# Nanobody side chains against a universal stress protein

A phenylalanine in a loop, just past two consecutive aspartates, marks this site on the target, a universal stress protein. The binder is a nanobody with three binding loops, CDR1 to CDR3. All structures and binding effects here are model predictions, and experiments might show otherwise.

Target: MKDILIAVDGSAKTISKGMRLSVAKTLSNVCPDSKILFCQITDKNIIELDIDLFFKYDHLLCGTKADIDLIYSIDDFDHKFLITDNSNIESSENLNVILY

Starting nanobody: QVQLQESGGGLVQPGGSLRLSCAASGFVRYANIKGWFRQAPGKEREFVAASSKSGGSTNYADSVKGRFTISTDNAKNTVYLQMNSLNSGDTAVYYCAASLRKYIDMDDEDEYGYWGQGTQVTVSS

Co-folded model of the target and the binder:
């Protein structure tokens, strides 16, 4: 069993079709028995999201830019994913960046 | 939704002791720094104590050093404040606060992104 963090960038105010597709693809690529924590990352904190509601309804997101140092500060996950439209953010050994 | 919940406040006599608890839920369970601030009526909120998740880094306001002890129980996602030798100057609402960041100025309230609702401590003769 793996602990997986999936974060969406907080700069978007609403959930787009591209964002949903990227999240769905990421979910399909993780092990079925993984413990997944799904969240929105903002400039100051991380907000847990309900994965079922994310796909059912148009949510309003915080609308503030992600501070990726928040993700790097948390060591409790085996794998971390950031779904973002910011092409300036690069993947690293400890963070998988997925552009949508 | 409340992600930090304080408990253990109350009325206590001078010289008495009280133990505050702050339970973290949701993503705040992963916070690297948890601490306590307090606000007395008519005063600005002030730093009391903070600790890293490991307990290896702690900081205390000068006014509480030697009387208050911060500790953590990571299995319960809870931070504690043991308050001994209480006096009237300790009367305040005590707030739990948390930061996801590893390295912050612990006494700077602007570094904390998560806050509880507060618990009242009253020291009265």
């Amino acid at each position: 069993m793996k602990d997986i963090l999936i974060a969406v960038d907080g700069s978007a105010k609403t959930i787009s079709k591209g964002m949903r597709l990227s999240v769905a693809k990421t979910l399909s690529n993780v092990c079925p028995d993984s413990k997944i924590l799904f969240c929105q990352i903002t400039d100051k904190n991380i907000i847990e999201l309900d994965i079922d509601l994310f796909f059912k309804y148009d949510h309003l997101l915080c609308g503030t830019k992600a501070d990726i140092d928040l993700i790097y500060s948390i060591d409790d996950f085996d794998h971390k994913f950031l779904i973002t439209d910011n092409s300036n953010i690069e993947s690293s050994e400890n963070l998988n960046v997925i552009l949508y | 939704q409340v992600q930090l919940q304080e408990s253990g406040g109350g009325l206590v006599q001078p010289g008495g002791s009280l133990r505050l608890s702050c339970a973290a839920s949701g993503f705040v369970r992963y916070a690297n720094i948890k601490g306590w601030f307090r606000q007395a009526p008519g005063k600005e909120r002030e730093f009391v104590a903070a600790s890293s998740k490991s307990g290896g880094s702690t900081n205390y306001a000068d006014s509480v050093k030697g009387r208050f002890t911060i500790s953590t129980d990571n299995a319960k996602n809870t931070v504690y404040l043991q308050m001994n030798s209480l006096n009237s100057g300790d009367t305040a609402v005590y707030y739990c606060a948390a930061s996801l960041r590893k390295y912050i100025d612990m006494d700077d309230e602007d570094e904390y992104g998560y806050w509880g609702q507060g618990t009242q401590v009253t020291v009265s003769s």

Numbering is sequential along each chain, with no antibody scheme. Every replacement is in the nanobody and is made on the best design so far, initially the starting sequence.

1. What is the verdict on arginine 101 to aspartate: tighter, looser or the same predicted binding? Looser. In CDR3, Arg101 forms a salt bridge with target Asp67, hydrogen bonds to the Asp43 backbone and packs against Leu70. The mutant cannot be placed reliably, plausibly because a short, negative side chain now faces an acidic patch.

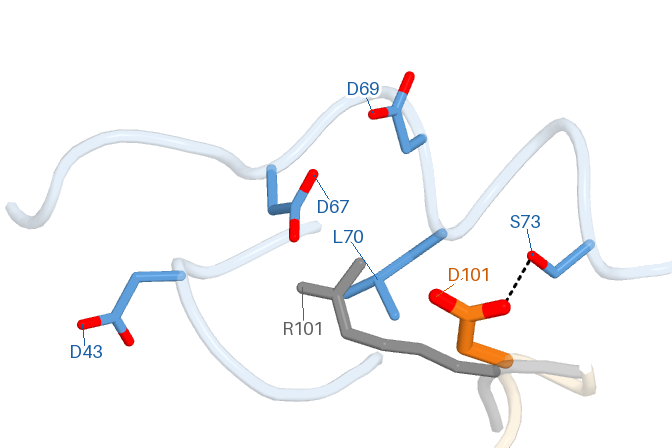
Arginine 101 to aspartate, with the old side chain gray, the new one orange and target residues, including Asp43, Asp67 and Leu70, blue. Each close-up shows one of several predicted models, with close polar atoms joined by dashes; the text follows the consensus of the predictions, so the two can differ.

2. If we change tyrosine 114 to lysine, does predicted binding go down? Yes, it drops. This CDR3 tyrosine rests against target Asn45 and hydrogen bonds to the Ile46 backbone. Lysine leaves the binding position uncertain, and a flexible chain is probably a poor substitute for the ring and its hydroxyl.

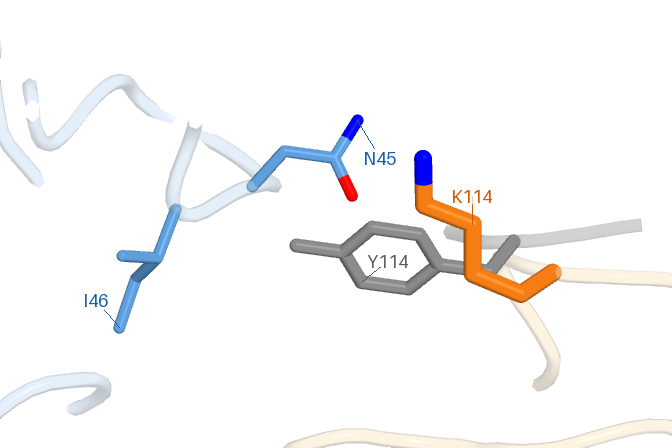
Tyrosine 114 to lysine, with target Asn45 and Ile46.

3. Is glycine 26 to serine expected to hold the target more firmly than the best design so far does? No, about as firmly. Either residue at this CDR1 position only grazes target Glu48, so the small added side chain seems to matter little. Glycine stays.

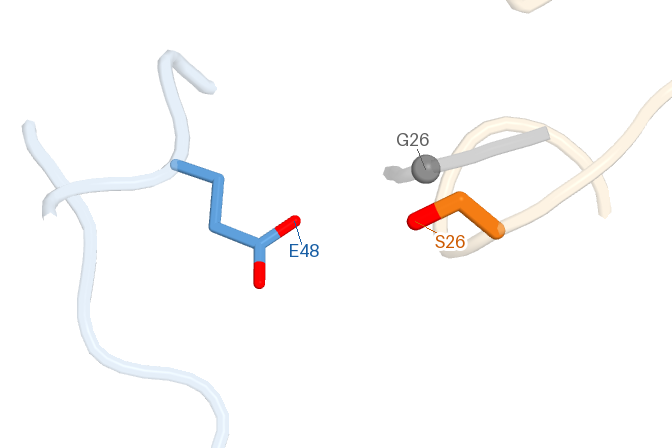
Glycine 26 to serine, with target Glu48.

4. Does phenylalanine 27 to methionine make modelled binding tighter, looser or the same? Tighter, and the replacement is kept. In CDR1, Phe27 packs against target Leu5, Leu37, Cys39, Ile46, Ile74 and Phe77. Methionine keeps Leu37 and Ile46 and adds Glu48. Elsewhere, the nanobody's Tyr30 loses contact with Leu37, while its Arg101 gains a salt bridge to target Asp69. A flexible hydrophobic chain may let the whole nanobody settle more favorably than the rigid ring does.

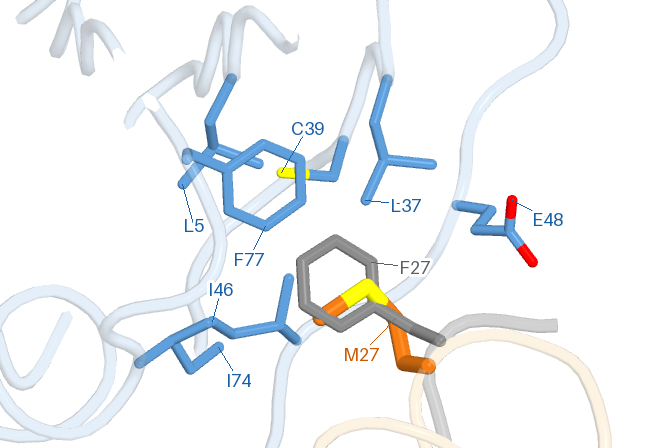
Phenylalanine 27 to methionine, with target residues including Leu37, Ile46, Glu48 and Phe77.

5. Does asparagine 32 to leucine lower predicted binding? Yes, sharply. Asn32, in CDR1, hydrogen bonds to the backbone of target Ser73. Leucine is similar in size but has no polar group to make that bond, which may be why no dependable bound arrangement emerges.

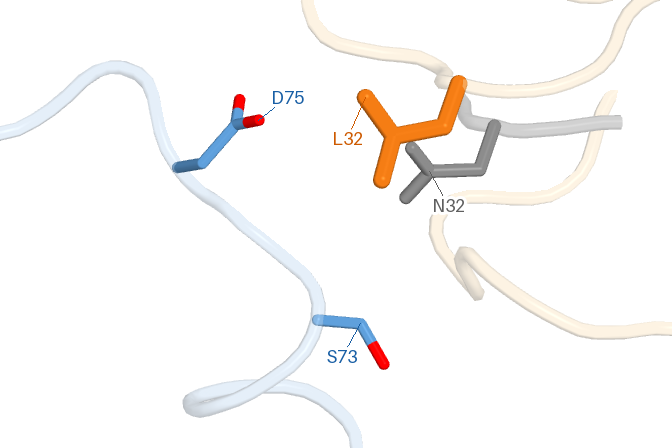
Asparagine 32 to leucine, with target Ser73 and Asp75.

6. Would tyrosine 114 to phenylalanine give a firmer predicted hold? No, a weaker one. The ring still lies against target Asn45, but the bond to the Ile46 backbone disappears, suggesting that the hydroxyl matters. The nanobody's Tyr30 regains target Leu37, while Arg101 loses its bridge to Asp69.

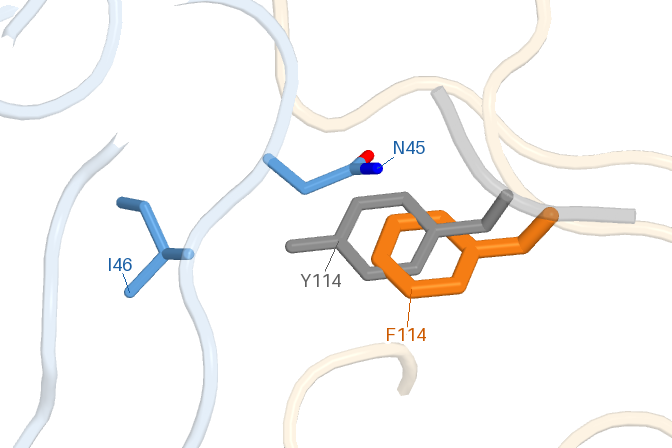
Tyrosine 114 to phenylalanine, with target Asn45 and Ile46.

7. Tighter, looser or the same: what is predicted for asparagine 32 to aspartate? Much looser, with no trustworthy placement on the target. Aspartate keeps the shape of asparagine but, like leucine, cannot donate a hydrogen bond from its side chain. The target's Ser73 backbone probably needs that donor, and negative charge may also be unwelcome on this acidic surface.

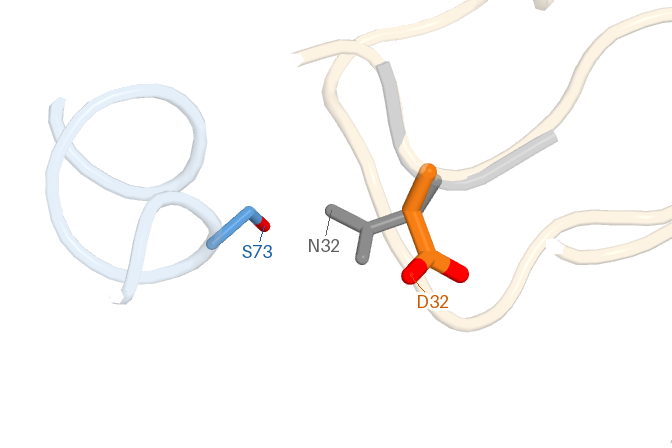
Asparagine 32 to aspartate, with target Ser73.

8. If we introduce tyrosine 114 to glutamine, does computed binding fall? Yes, it falls. Glutamine hydrogen bonds to target Asn45, giving up tyrosine's packing there and its bond to the Ile46 backbone. The bridge from the nanobody's Arg101 to target Asp69 also goes. Polarity alone appears insufficient here.

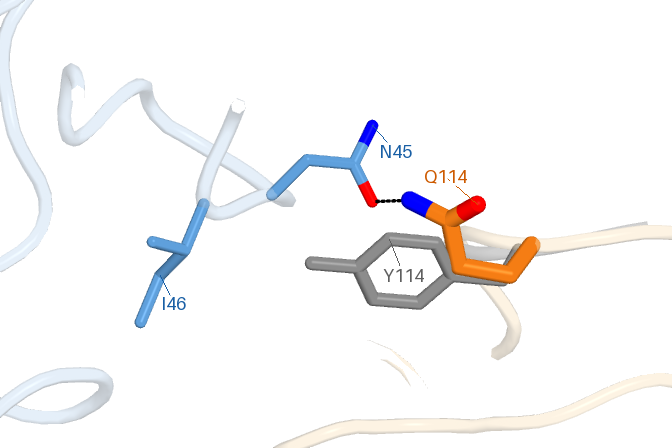
Tyrosine 114 to glutamine, with target Asn45 and Ile46.

9. Does leucine 100 to serine leave the target more firmly bound in the model? Yes, more firmly, so serine joins Met27 in the best design so far. In CDR3, Leu100 packs against target Ile46, Leu70 and Ile74, whereas serine only brushes these and Ser73. Lighter contact does not itself explain a gain, but a smaller residue may give its neighbors room to fit.

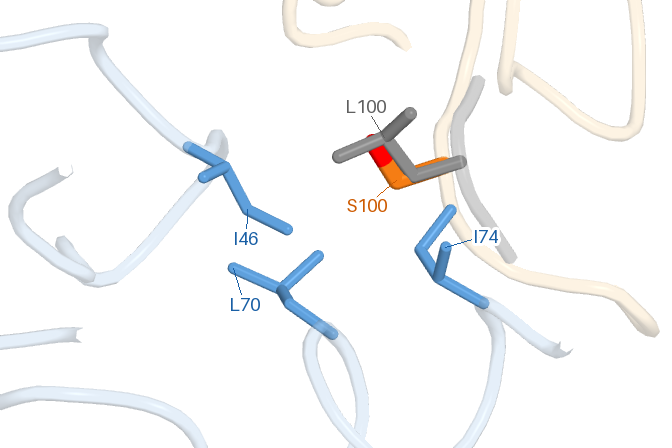
Leucine 100 to serine, with target Ile46, Leu70 and Ile74.

10. With Ser100 in place, is tyrosine 114 to phenylalanine predicted to bind tighter, looser or the same? Far looser. This time the mutant has no well-defined position on the target. Tyrosine's bond to the target's Ile46 backbone again looks important, perhaps more so with less packing at position 100.

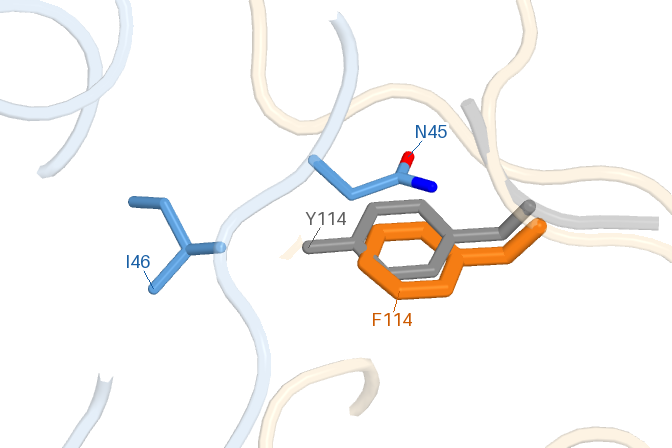
Tyrosine 114 to phenylalanine in the Ser100 design, with target Asn45 and Ile46.

11. Does expected binding go down with valine 28 to alanine? No, it goes up, and alanine is carried forward. Neither residue makes a lasting contact with the target, so contacts do not explain the gain. An effect on the shape of CDR1 is one possibility.

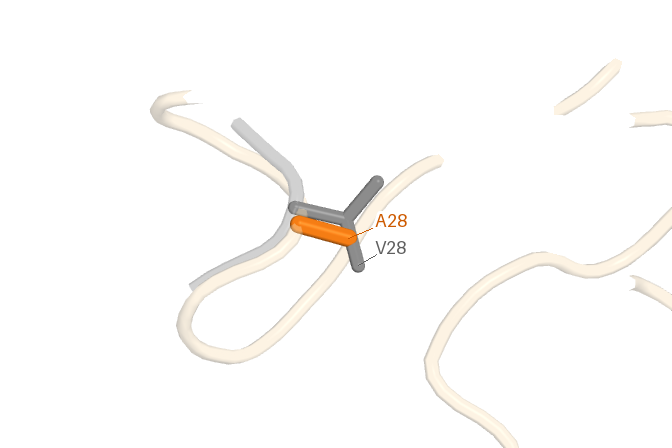
Valine 28 to alanine, with no target residue close enough to draw.

12. Is arginine 29 to leucine predicted to grip the target more firmly? No, far less firmly. Arg29, in CDR1, only skims target Leu37 and Glu48, and leucine makes no consistent contact. The salt bridge between the nanobody's Lys53 and target Asp76 is also lost. Arginine may help through its attraction to an acidic target, or by supporting the loop.

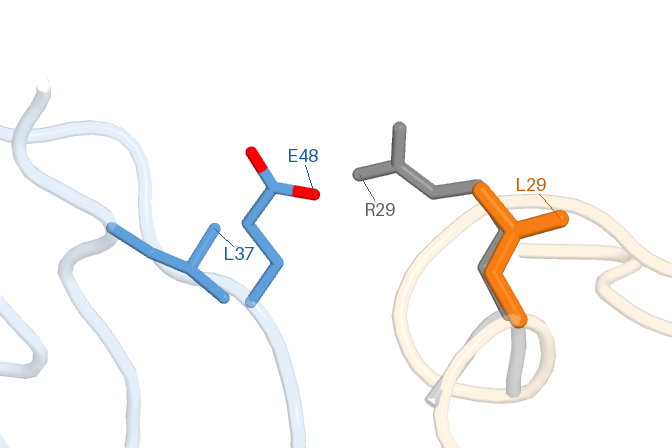
Arginine 29 to leucine, with target Leu37 and Glu48.

13. What is the call on serine 52 to asparagine: tighter, looser or the same in the model? About the same. Neither side chain at this CDR2 position keeps in touch with the target, which fits a neutral exchange of small polar residues. Serine stays.

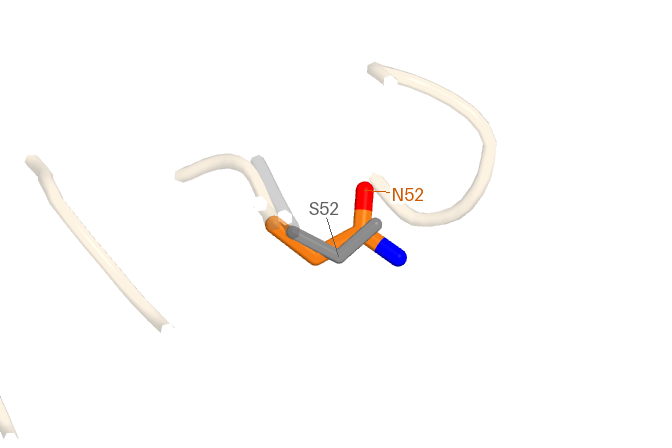
Serine 52 to asparagine, with no target residue close enough to draw.

14. If we make the replacement tyrosine 30 to arginine, does predicted binding drop? Yes, steeply. In CDR1, Tyr30 now lies against target Leu37, Ile74, Asp76 and Phe77. Arginine retains only Phe77, and the nanobody's Lys53 loses its bridge to Asp76. Despite the nearby aspartates, this largely hydrophobic patch seems to prefer a ring to a positive charge.

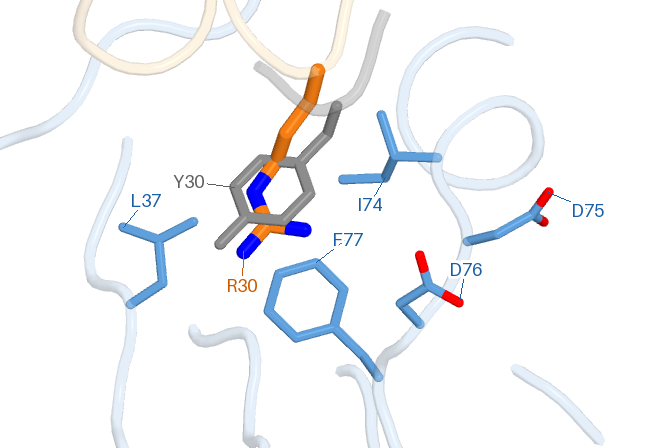
Tyrosine 30 to arginine, with target residues including Leu37, Ile74, Asp76 and Phe77.

15. Would serine 100 to isoleucine strengthen the computed hold on the target? No, it weakens it greatly. In the best design so far, Ser100 packs against target Leu70, and isoleucine adds Ile74. However, the nanobody's Met27 loses target Glu48 and its Lys53 loses Asp76. The branched side chain may gain local contact by displacing the rest of the interface.

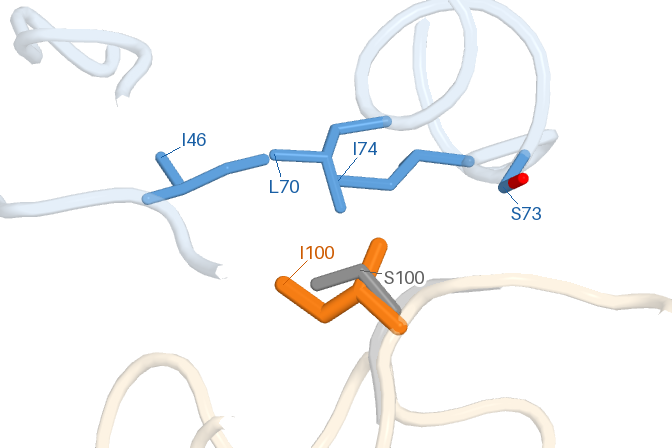
Serine 100 to isoleucine, with target residues including Leu70 and Ile74.

16. Is serine 100 to phenylalanine tighter, looser or the same in predicted binding? Much looser. The ring trades target Leu70 for Asn45, Ile46 and Ile74, and the neighboring Arg101 loses its bridge to target Asp69. Leucine, isoleucine and phenylalanine all trail serine, suggesting that hydrophobic bulk fits poorly here.

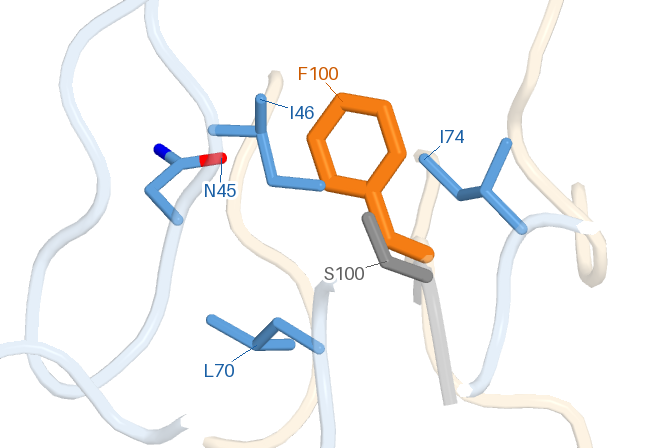
Serine 100 to phenylalanine, with target Asn45, Ile46, Leu70 and Ile74.

17. Does tyrosine 30 to serine reduce modelled binding? Yes, by a wide margin, and the model cannot settle on where the mutant sits. Serine keeps a hydroxyl but is presumably too short to cover target Leu37, Ile74 and Phe77. As with arginine, losing the ring looks costly.

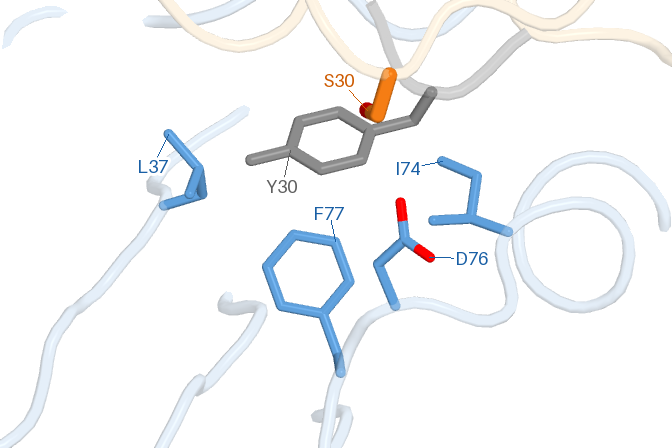
Tyrosine 30 to serine, with target Leu37, Ile74, Asp76 and Phe77.

18. Is the target expected to be bound more firmly after arginine 101 to valine? No, much less firmly, and the bound arrangement is uncertain. Valine has neither the reach nor the charge for arginine's bridges to target Asp67 and Asp69, and its side chain cannot bond to the Asp43 backbone. Since even a neutral residue fares badly, repulsion is probably not the whole reason aspartate does.

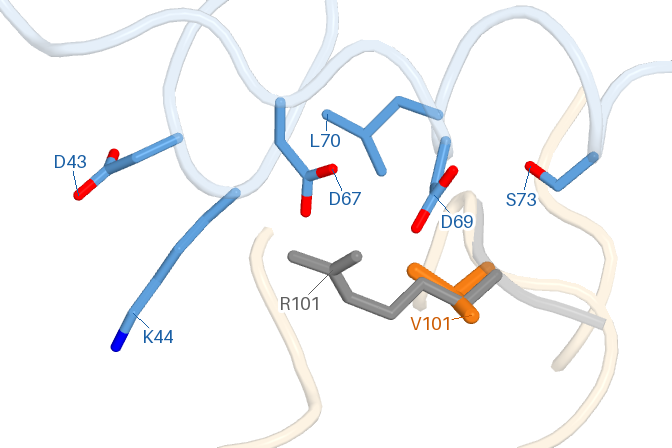
Arginine 101 to valine, with target residues including Asp43, Asp67, Asp69 and Leu70.

The best design overall carries phenylalanine 27 to methionine, valine 28 to alanine and leucine 100 to serine. It is predicted to bind far better than the start, with moderate confidence in its interface.

Final nanobody: QVQLQESGGGLVQPGGSLRLSCAASGMARYANIKGWFRQAPGKEREFVAASSKSGGSTNYADSVKGRFTISTDNAKNTVYLQMNSLNSGDTAVYYCAASSRKYIDMDDEDEYGYWGQGTQVTVSS

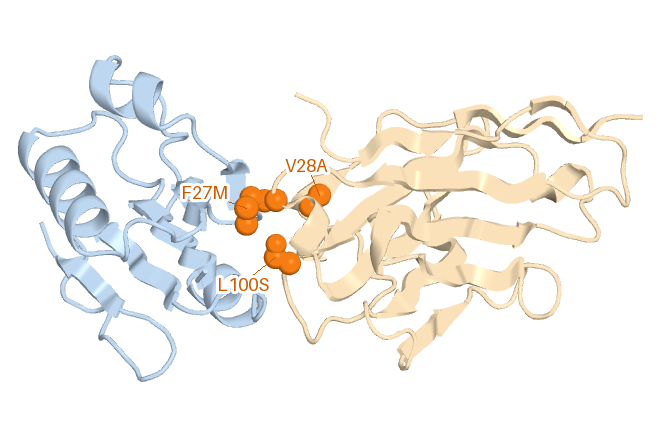
The final complex, with the target pale blue, the nanobody pale orange and side chains that differ from the start as orange spheres.

The predictions favor a binder that meets this target's aspartates with long, positive side chains. Arg101 pairs with target Asp67 and Asp69, while Lys53 and Lys102, neither of them varied, pair with Asp76 and Asp75. The target's backbone offers further anchors: Ser73 for the amide of Asn32, Ile46 for Tyr114, and Asn45 for the backbone of Gly113.

The hydrophobic patch around target Leu37, Ile74 and Phe77 appears to want the ring of Tyr30. Nearby, the predictions prefer flexible methionine at nanobody position 27, alanine at 28, arginine at 29 and a small serine at 100. They argue against hydrophobic bulk at 100, giving up the arginine at 29 or 101, removing the hydrogen bond donor at 32, or replacing either Tyr30 or Tyr114.